The binder, an antibody Fv, covered a largely helical face of a DUF433 domain-containing protein from Chloroflexota. Aromatic side chains lined this surface, with a short loop on one side and charged residues around the edges.

Target sequence: MTIERTTHPYIIRNTAIYAGEPIIEGTRTTVRHVILLFQSGQDPEEIADSQHLSLAQVYDAISYFYDHEEEIRHYISHGE

Starting design: VH: EVQLVESGGGLVQPGGSLRLSCAASGFTISDYWMTWVRQAPGKGLEWVSVISIAGNTNYADSVKGRFTISRHNSKNTLFLQMNSLRAEDTAVYYCARISISGDMDVWGQGTTVTVSS VL: DIQMTQSPSSLSASVGDRVTITCRASQSIFIFLNWYQQKPGKAPKLLIFAASKLETGAPSRFSGSGSGTDFTLTISSLQPEDFATYYCQQFYSRRRRTFGQGTKLEIK

Residues are numbered sequentially along each chain, not by an antibody numbering scheme. All structures and binding outcomes here were computed, and none was measured in an experiment.

At the start, the light chain lay across the target's Phe38, Pro44, Tyr59 and Tyr66, while the heavy chain reached target Gln39 and Arg73. Below, binder residues are marked heavy-chain or light-chain, and the residues they contact belong to the target.

## Round 1: heavy-chain 102

Heavy-chain Gly102→Leu, in CDR-H3, raised predicted affinity. Glycine had only grazed Tyr66, whereas leucine packed against Phe38 and Gln39, probably covering surface left open before. Light-chain Arg94 also gained a salt bridge to Asp43, and heavy-chain Ile100 stopped packing on Gln39. The swap was kept.

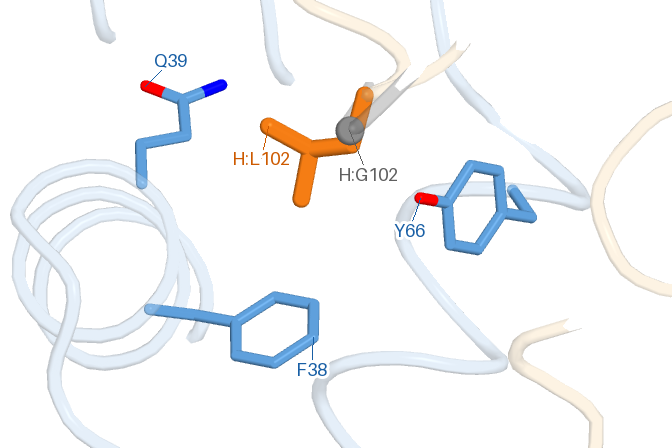
Heavy-chain Gly102→Leu near Phe38, Gln39 and Tyr66, with the old side chain gray, the new one orange and target residues blue. Only one of the repeated predictions is pictured each time, with dashes for its possible hydrogen bonds; a bond that most other predictions lack is treated as absent in the text.

## Round 2: heavy-chain 100, light-chain 94

Heavy-chain Ile100→Met with light-chain Arg94→Ile scored far above the best design so far. Methionine repeated isoleucine's contacts with Gln39 and Arg73. In CDR-L3, arginine's salt bridge to Asp43 and hydrogen bonds to the backbone of Phe38, Gly41 and Gln42 disappeared. Isoleucine still packed on Phe38 and Gly41, and its backbone bonded to Asp43.

Light-chain Arg95 gained a salt bridge to Glu46, and light-chain Tyr92 a hydrogen bond to Tyr59. A nonpolar side chain may have suited Phe38 better, but the two swaps' contributions could not be separated. Both were carried forward.

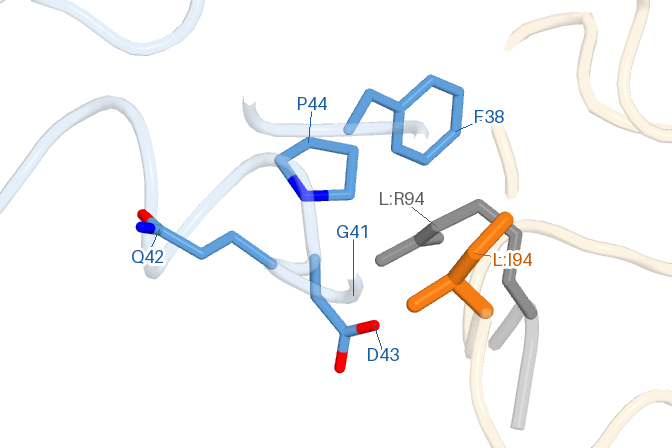
Light-chain Arg94→Ile beside target Phe38 and Gly41 through Pro44.

## Round 3: light-chain 92 and 94

Predicted affinity was much lower with light-chain Tyr92→Leu and Ile94→Lys. Tyrosine had packed on Pro44 and Tyr59 and hydrogen-bonded to Glu45 and Tyr59; leucine, shorter and lacking a hydroxyl, kept only Pro44. Lysine retained isoleucine's packing but lost the backbone bond to Asp43. Either loss could have mattered, and neither swap was kept.

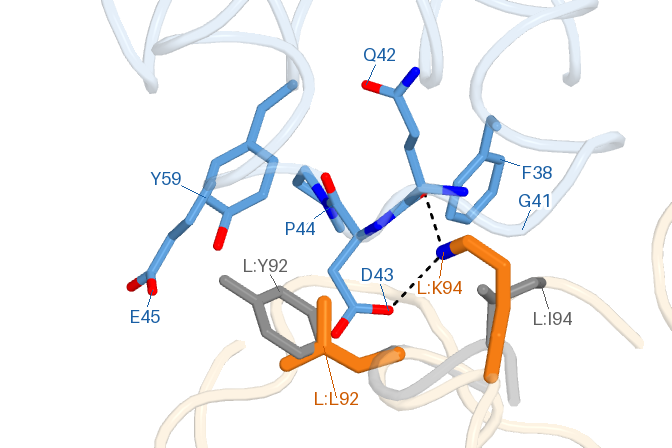
Light-chain Tyr92→Leu and Ile94→Lys near Phe38, Asp43, Pro44, Glu45 and Tyr59.

## Round 4: heavy-chain 101, light-chain 32

Heavy-chain Ser101→Arg plus light-chain Phe32→Lys was predicted to be very harmful, and no reliable complex emerged. Serine had hydrogen-bonded to Glu69 and Arg73 and, through its backbone, to Tyr66. Phenylalanine had rested against Phe38, Pro44, Tyr59 and Ile62. Positive charge beside Arg73 or on that hydrophobic patch could explain the result. Both swaps were dropped.

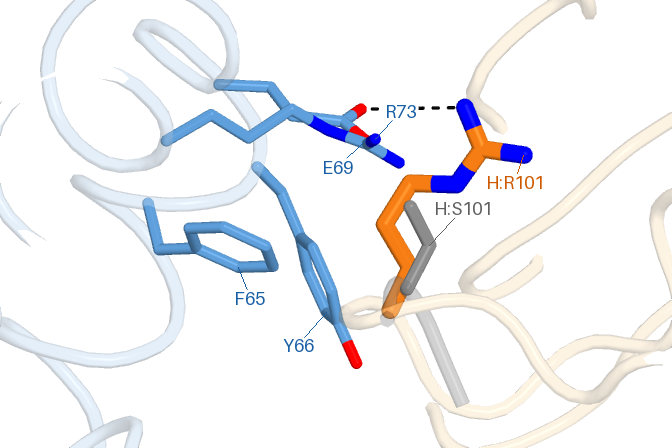
Heavy-chain Ser101→Arg near Phe65, Tyr66, Glu69 and Arg73.

## Round 5: heavy-chain 101, light-chain 49

Combining heavy-chain Ser101→Phe and light-chain Phe49→Ala was expected to hurt badly, leaving the binding mode uncertain. Phenylalanine could not supply serine's side-chain hydrogen bonds, while alanine removed a framework ring that had packed on Tyr66 and Glu69. The pair was discarded.

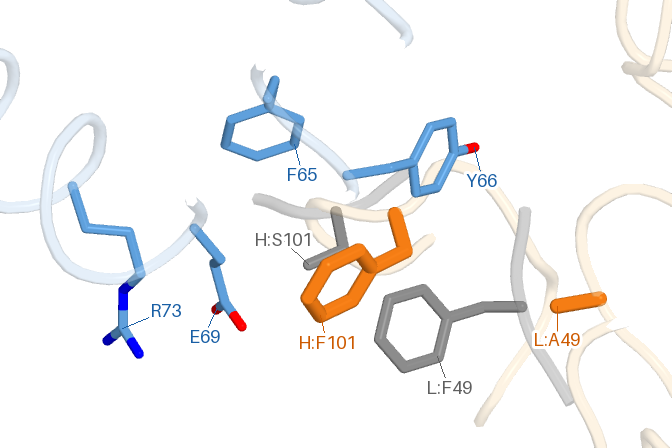
Heavy-chain Ser101→Phe and light-chain Phe49→Ala around Phe65, Tyr66, Glu69 and Arg73.

## Round 6: light-chain 30 and 93

Light-chain Phe30→Trp and Ser93→Asn together scored far below the best design so far. Tryptophan kept phenylalanine's contact with Tyr59 but lost Ser63, and asparagine made no stable contact where serine had brushed Asp43. Light-chain Phe32 lost Pro44 and gained Tyr66, and light-chain Ile94 lost its bond to Asp43, suggesting that the loops had shifted. Neither swap stayed.

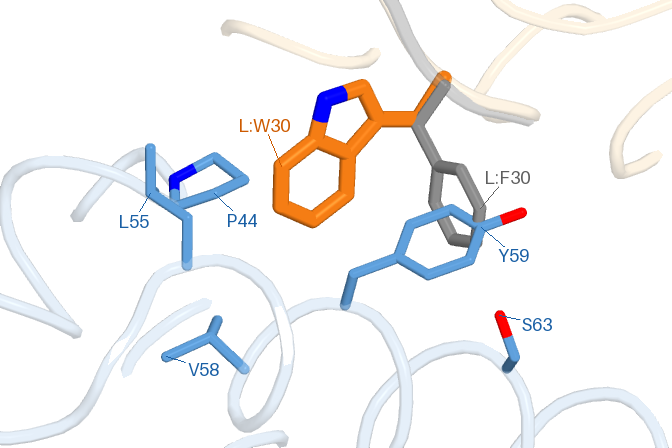
Light-chain Phe30→Trp near Leu55, Tyr59 and Ser63.

## Round 7: heavy-chain 102, light-chain 53

With heavy-chain Leu102→Tyr and light-chain Lys53→Met, predicted affinity fell sharply and the binder could not be placed with confidence. Tyrosine may have been too bulky for leucine's place against Phe38 and Gln39. In CDR-L2, lysine had packed on Tyr66 and formed a salt bridge with Asp67, which neutral methionine could not reproduce. Both were set aside.

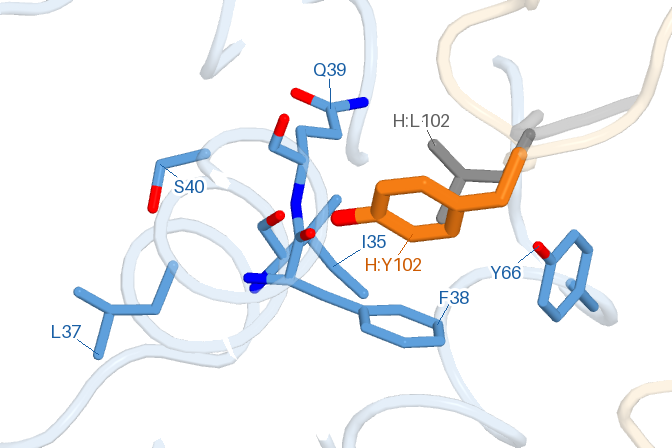
Heavy-chain Leu102→Tyr near Phe38, Gln39 and Tyr66, with the variant laid onto the earlier design's pose.

## Round 8: light-chain 50 and 94

Light-chain Ala50→Gly with Ile94→Val was predicted to be strongly harmful and gave no dependable structure. Each swap removed just one carbon, from residues that had touched Tyr66 and the Phe38–Gly41 patch respectively. Close packing may have mattered at either site, and glycine may also have loosened CDR-L2. The pair was not kept.

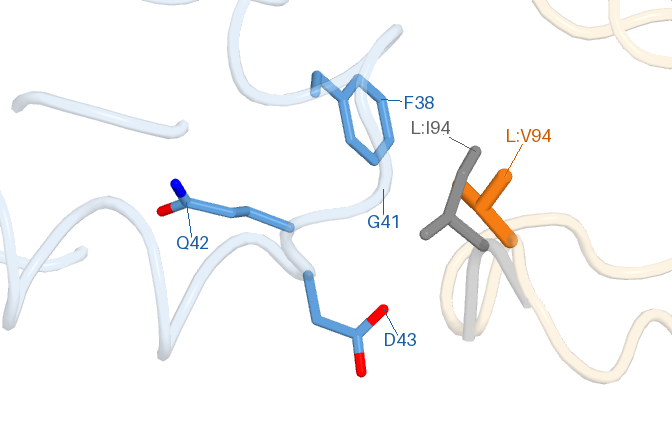
Light-chain Ile94→Val beside Phe38, Gly41, Gln42 and Asp43, with the variant laid onto the earlier design's pose.

## Round 9: light-chain 30 and 94

Light-chain Phe30→Tyr and Ile94→Arg lowered predicted affinity. Tyrosine preserved the packing on Tyr59 and Ser63. Arginine gave up isoleucine's contacts with Phe38, Gly41 and Asp43, instead packing on Gln39 and bonding to its backbone, while heavy-chain Trp33 lost its packing there. That rearrangement made arginine the likelier cause, though it was not tested alone. Both swaps were dropped.

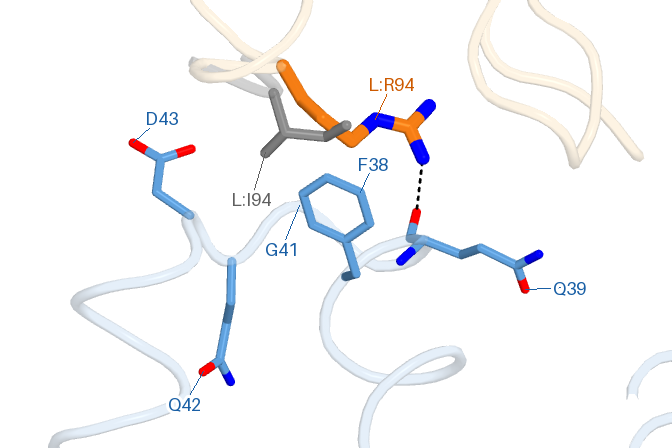
Light-chain Ile94→Arg near Phe38, Gln39, Gly41 and Asp43.

## Round 10: light-chain 30 and 92

The variant with light-chain Phe30→Val and Tyr92→Phe scored far below the best design so far, without a trustworthy pose. Valine removed a ring that had lain against Tyr59 and Ser63, and phenylalanine lacked the hydroxyl available for bonding to Glu45 and Tyr59. Support around Tyr59 probably suffered, and the pair was discarded.

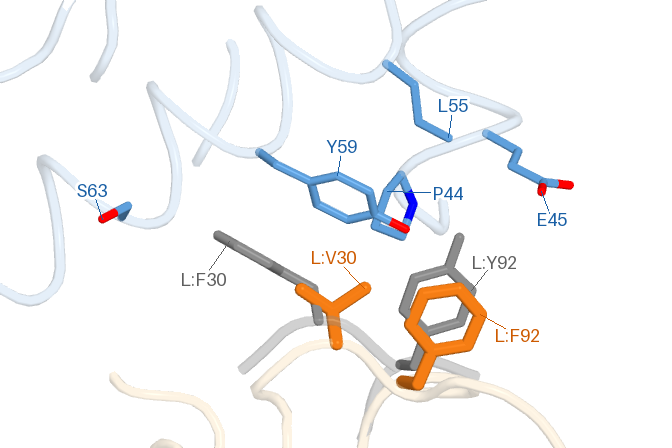
Light-chain Phe30→Val and Tyr92→Phe around Pro44, Glu45, Tyr59 and Ser63.

## Round 11: light-chain 91

Light-chain Phe91→Thr alone was expected to hurt greatly, and the modelled complex became unreliable. Phenylalanine had packed against both Phe38 and Tyr66, a span that small, polar threonine presumably could not fill. Phenylalanine stayed.

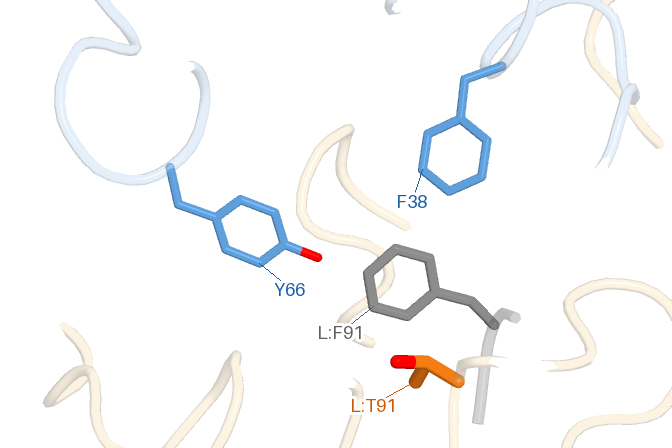
Light-chain Phe91→Thr beside Phe38 and Tyr66.

## Round 12: heavy-chain 101

Heavy-chain Ser101→Gly gave a much lower predicted affinity. The hydrogen bonds to Tyr66, Glu69 and Arg73 vanished, and glycine only skimmed Phe38 and Gln39. Heavy-chain Met100 gained packing on Gln39, while light-chain Ile94 lost its bond to Asp43. This single swap suggested that serine's small polar side chain anchored CDR-H3, and serine was retained.

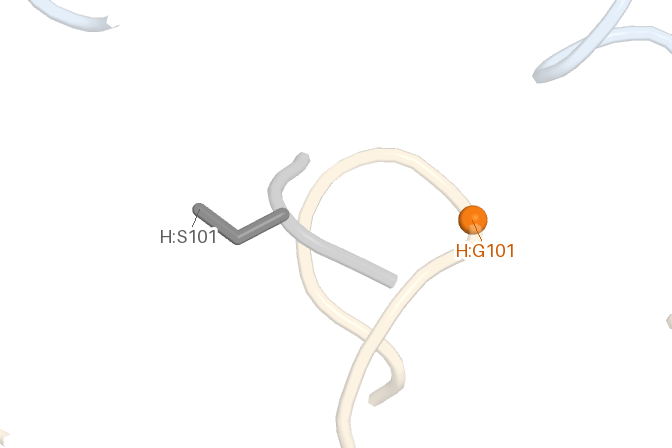
Heavy-chain Ser101→Gly, with the old binder laid onto the new pose and no target residue close enough to draw.

## Round 13: heavy-chain 101, light-chain 94

Heavy-chain Ser101→Asp paired with light-chain Ile94→Lys was predicted to be very harmful, with no convincing placement of the binder. Aspartate might have paired with Arg73, but it would also have faced negatively charged Glu69, whereas serine had bonded to both. Lysine again put a charge where isoleucine had packed on Phe38. Neither was kept.

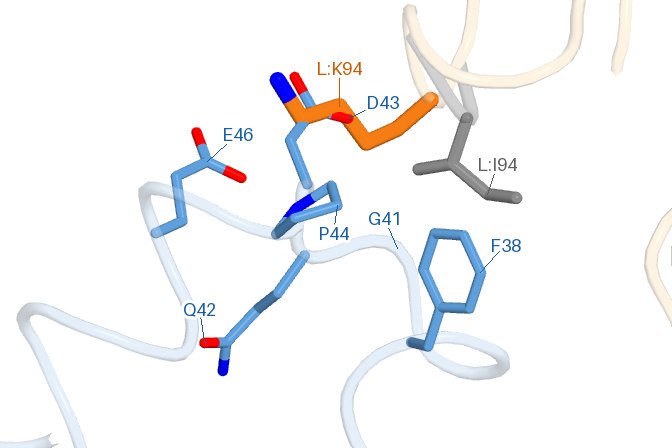
Light-chain Ile94→Lys near Phe38, Gly41, Asp43 and Glu46, with the variant laid onto the earlier design's pose.

## Round 14: light-chain 32

Light-chain Phe32→Tyr, in CDR-L1, scored far below the best design so far and left the pose in doubt. The only addition was a hydroxyl, so the space among Phe38, Pro44, Tyr59 and Ile62 was probably too tight or too nonpolar for it. The swap was dropped.

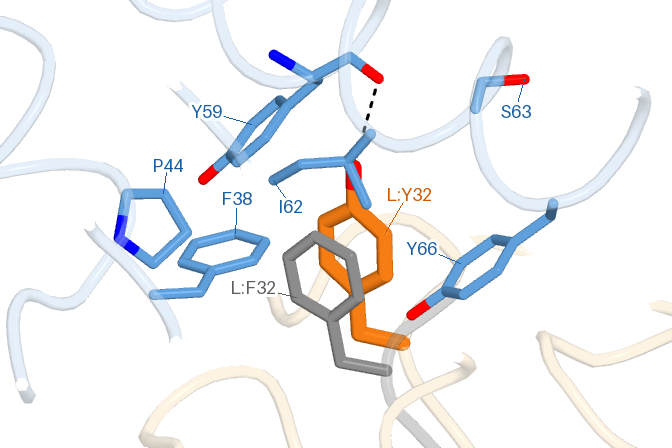
Light-chain Phe32→Tyr among Phe38, Pro44, Tyr59 and Ile62.

## Round 15: light-chain 91

Predicted affinity dropped steeply with light-chain Phe91→Tyr. Yet tyrosine kept the packing on Phe38 and Tyr66 and added a hydrogen bond to Tyr66, which light-chain Phe32 now also touched. The contacts did not explain the loss, and the swap was not kept.

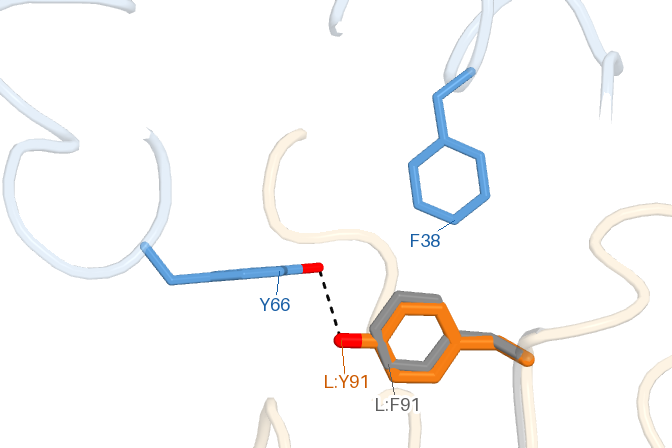
Light-chain Phe91→Tyr beside Phe38 and Tyr66.

## Round 16: light-chain 30 and 32

Light-chain Phe30→Tyr with Phe32→Leu was expected to help. Tyrosine still packed on Tyr59 and Ser63 and now hydrogen-bonded to the Tyr59 backbone. Leucine kept Phe38 but gave up Pro44, Tyr59 and Ile62, while light-chain Ile94 gained packing on Gln42. The backbone bond had been absent in round 9, so the smaller leucine may have let tyrosine settle into place. Neither swap was isolated, and both were carried forward.

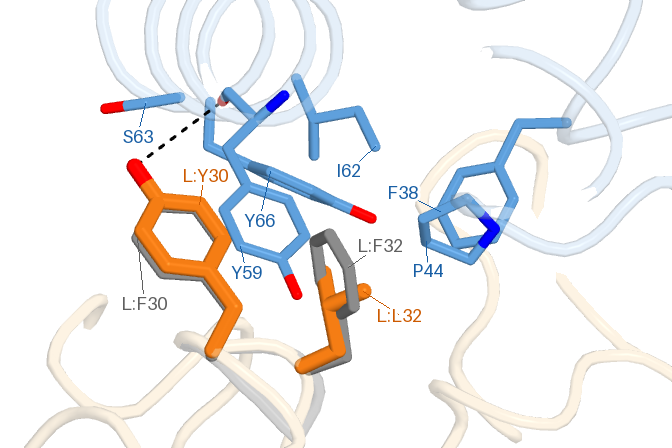
Light-chain Phe30→Tyr and Phe32→Leu near Phe38, Tyr59, Ile62 and Ser63.

## Round 17: heavy-chain 102, light-chain 53

Heavy-chain Leu102→Tyr and light-chain Lys53→Ser were predicted to be highly harmful, yielding no reliable complex. As in round 7, crowding near Phe38 and Gln39 could not be distinguished from losing the salt bridge to Asp67. Both swaps were discarded.

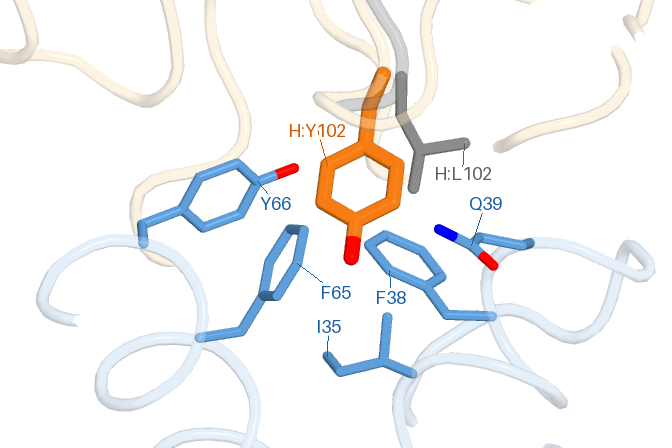
Heavy-chain Leu102→Tyr near Phe38, Gln39 and Tyr66, with the variant laid onto the earlier design's pose.

## The resulting design

The round 16 design was the best overall, with a confidently modelled interface and a predicted affinity far higher than at the start. It carried heavy-chain Ile100→Met and Gly102→Leu, and light-chain Phe30→Tyr, Phe32→Leu and Arg94→Ile.

Final design: VH: EVQLVESGGGLVQPGGSLRLSCAASGFTISDYWMTWVRQAPGKGLEWVSVISIAGNTNYADSVKGRFTISRHNSKNTLFLQMNSLRAEDTAVYYCARISMSLDMDVWGQGTTVTVSS VL: DIQMTQSPSSLSASVGDRVTITCRASQSIYILLNWYQQKPGKAPKLLIFAASKLETGAPSRFSGSGSGTDFTLTISSLQPEDFATYYCQQFYSIRRRTFGQGTKLEIK

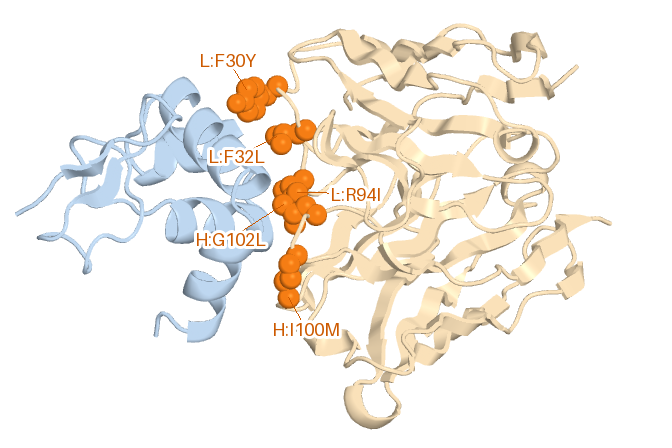
The whole final complex, with the target pale blue, the binder pale orange and side chains that differ from the start as orange spheres.

## What this target wants

The predictions favored nonpolar cover over target Phe38, from heavy-chain Leu102 and light-chain Leu32, Phe91 and Ile94. Target Tyr66 was enclosed by light-chain Phe49, Ala50, Lys53 and Phe91, while heavy-chain Trp33 held target Gln39 through Gly41.

Around this core, the favored designs placed specific polar partners: heavy-chain Ser101 for Glu69 and Arg73, light-chain Tyr30 and Tyr92 for Tyr59, and light-chain Tyr92 for Glu45. Light-chain Lys53 and Arg95 supplied positive charges for Asp67 and Glu46.

The clearest things to avoid, each predicted to hurt on its own, were tyrosine at light-chain 32 or 91, threonine at light-chain 91 and glycine at heavy-chain 101. Paired swaps gave less certain warnings against charge at light-chain 94, tyrosine at heavy-chain 102, and replacing light-chain Lys53 or Tyr92. Overall, the predictions favored closely fitted hydrophobic side chains at the center, with hydrogen bonds and charges toward the rim.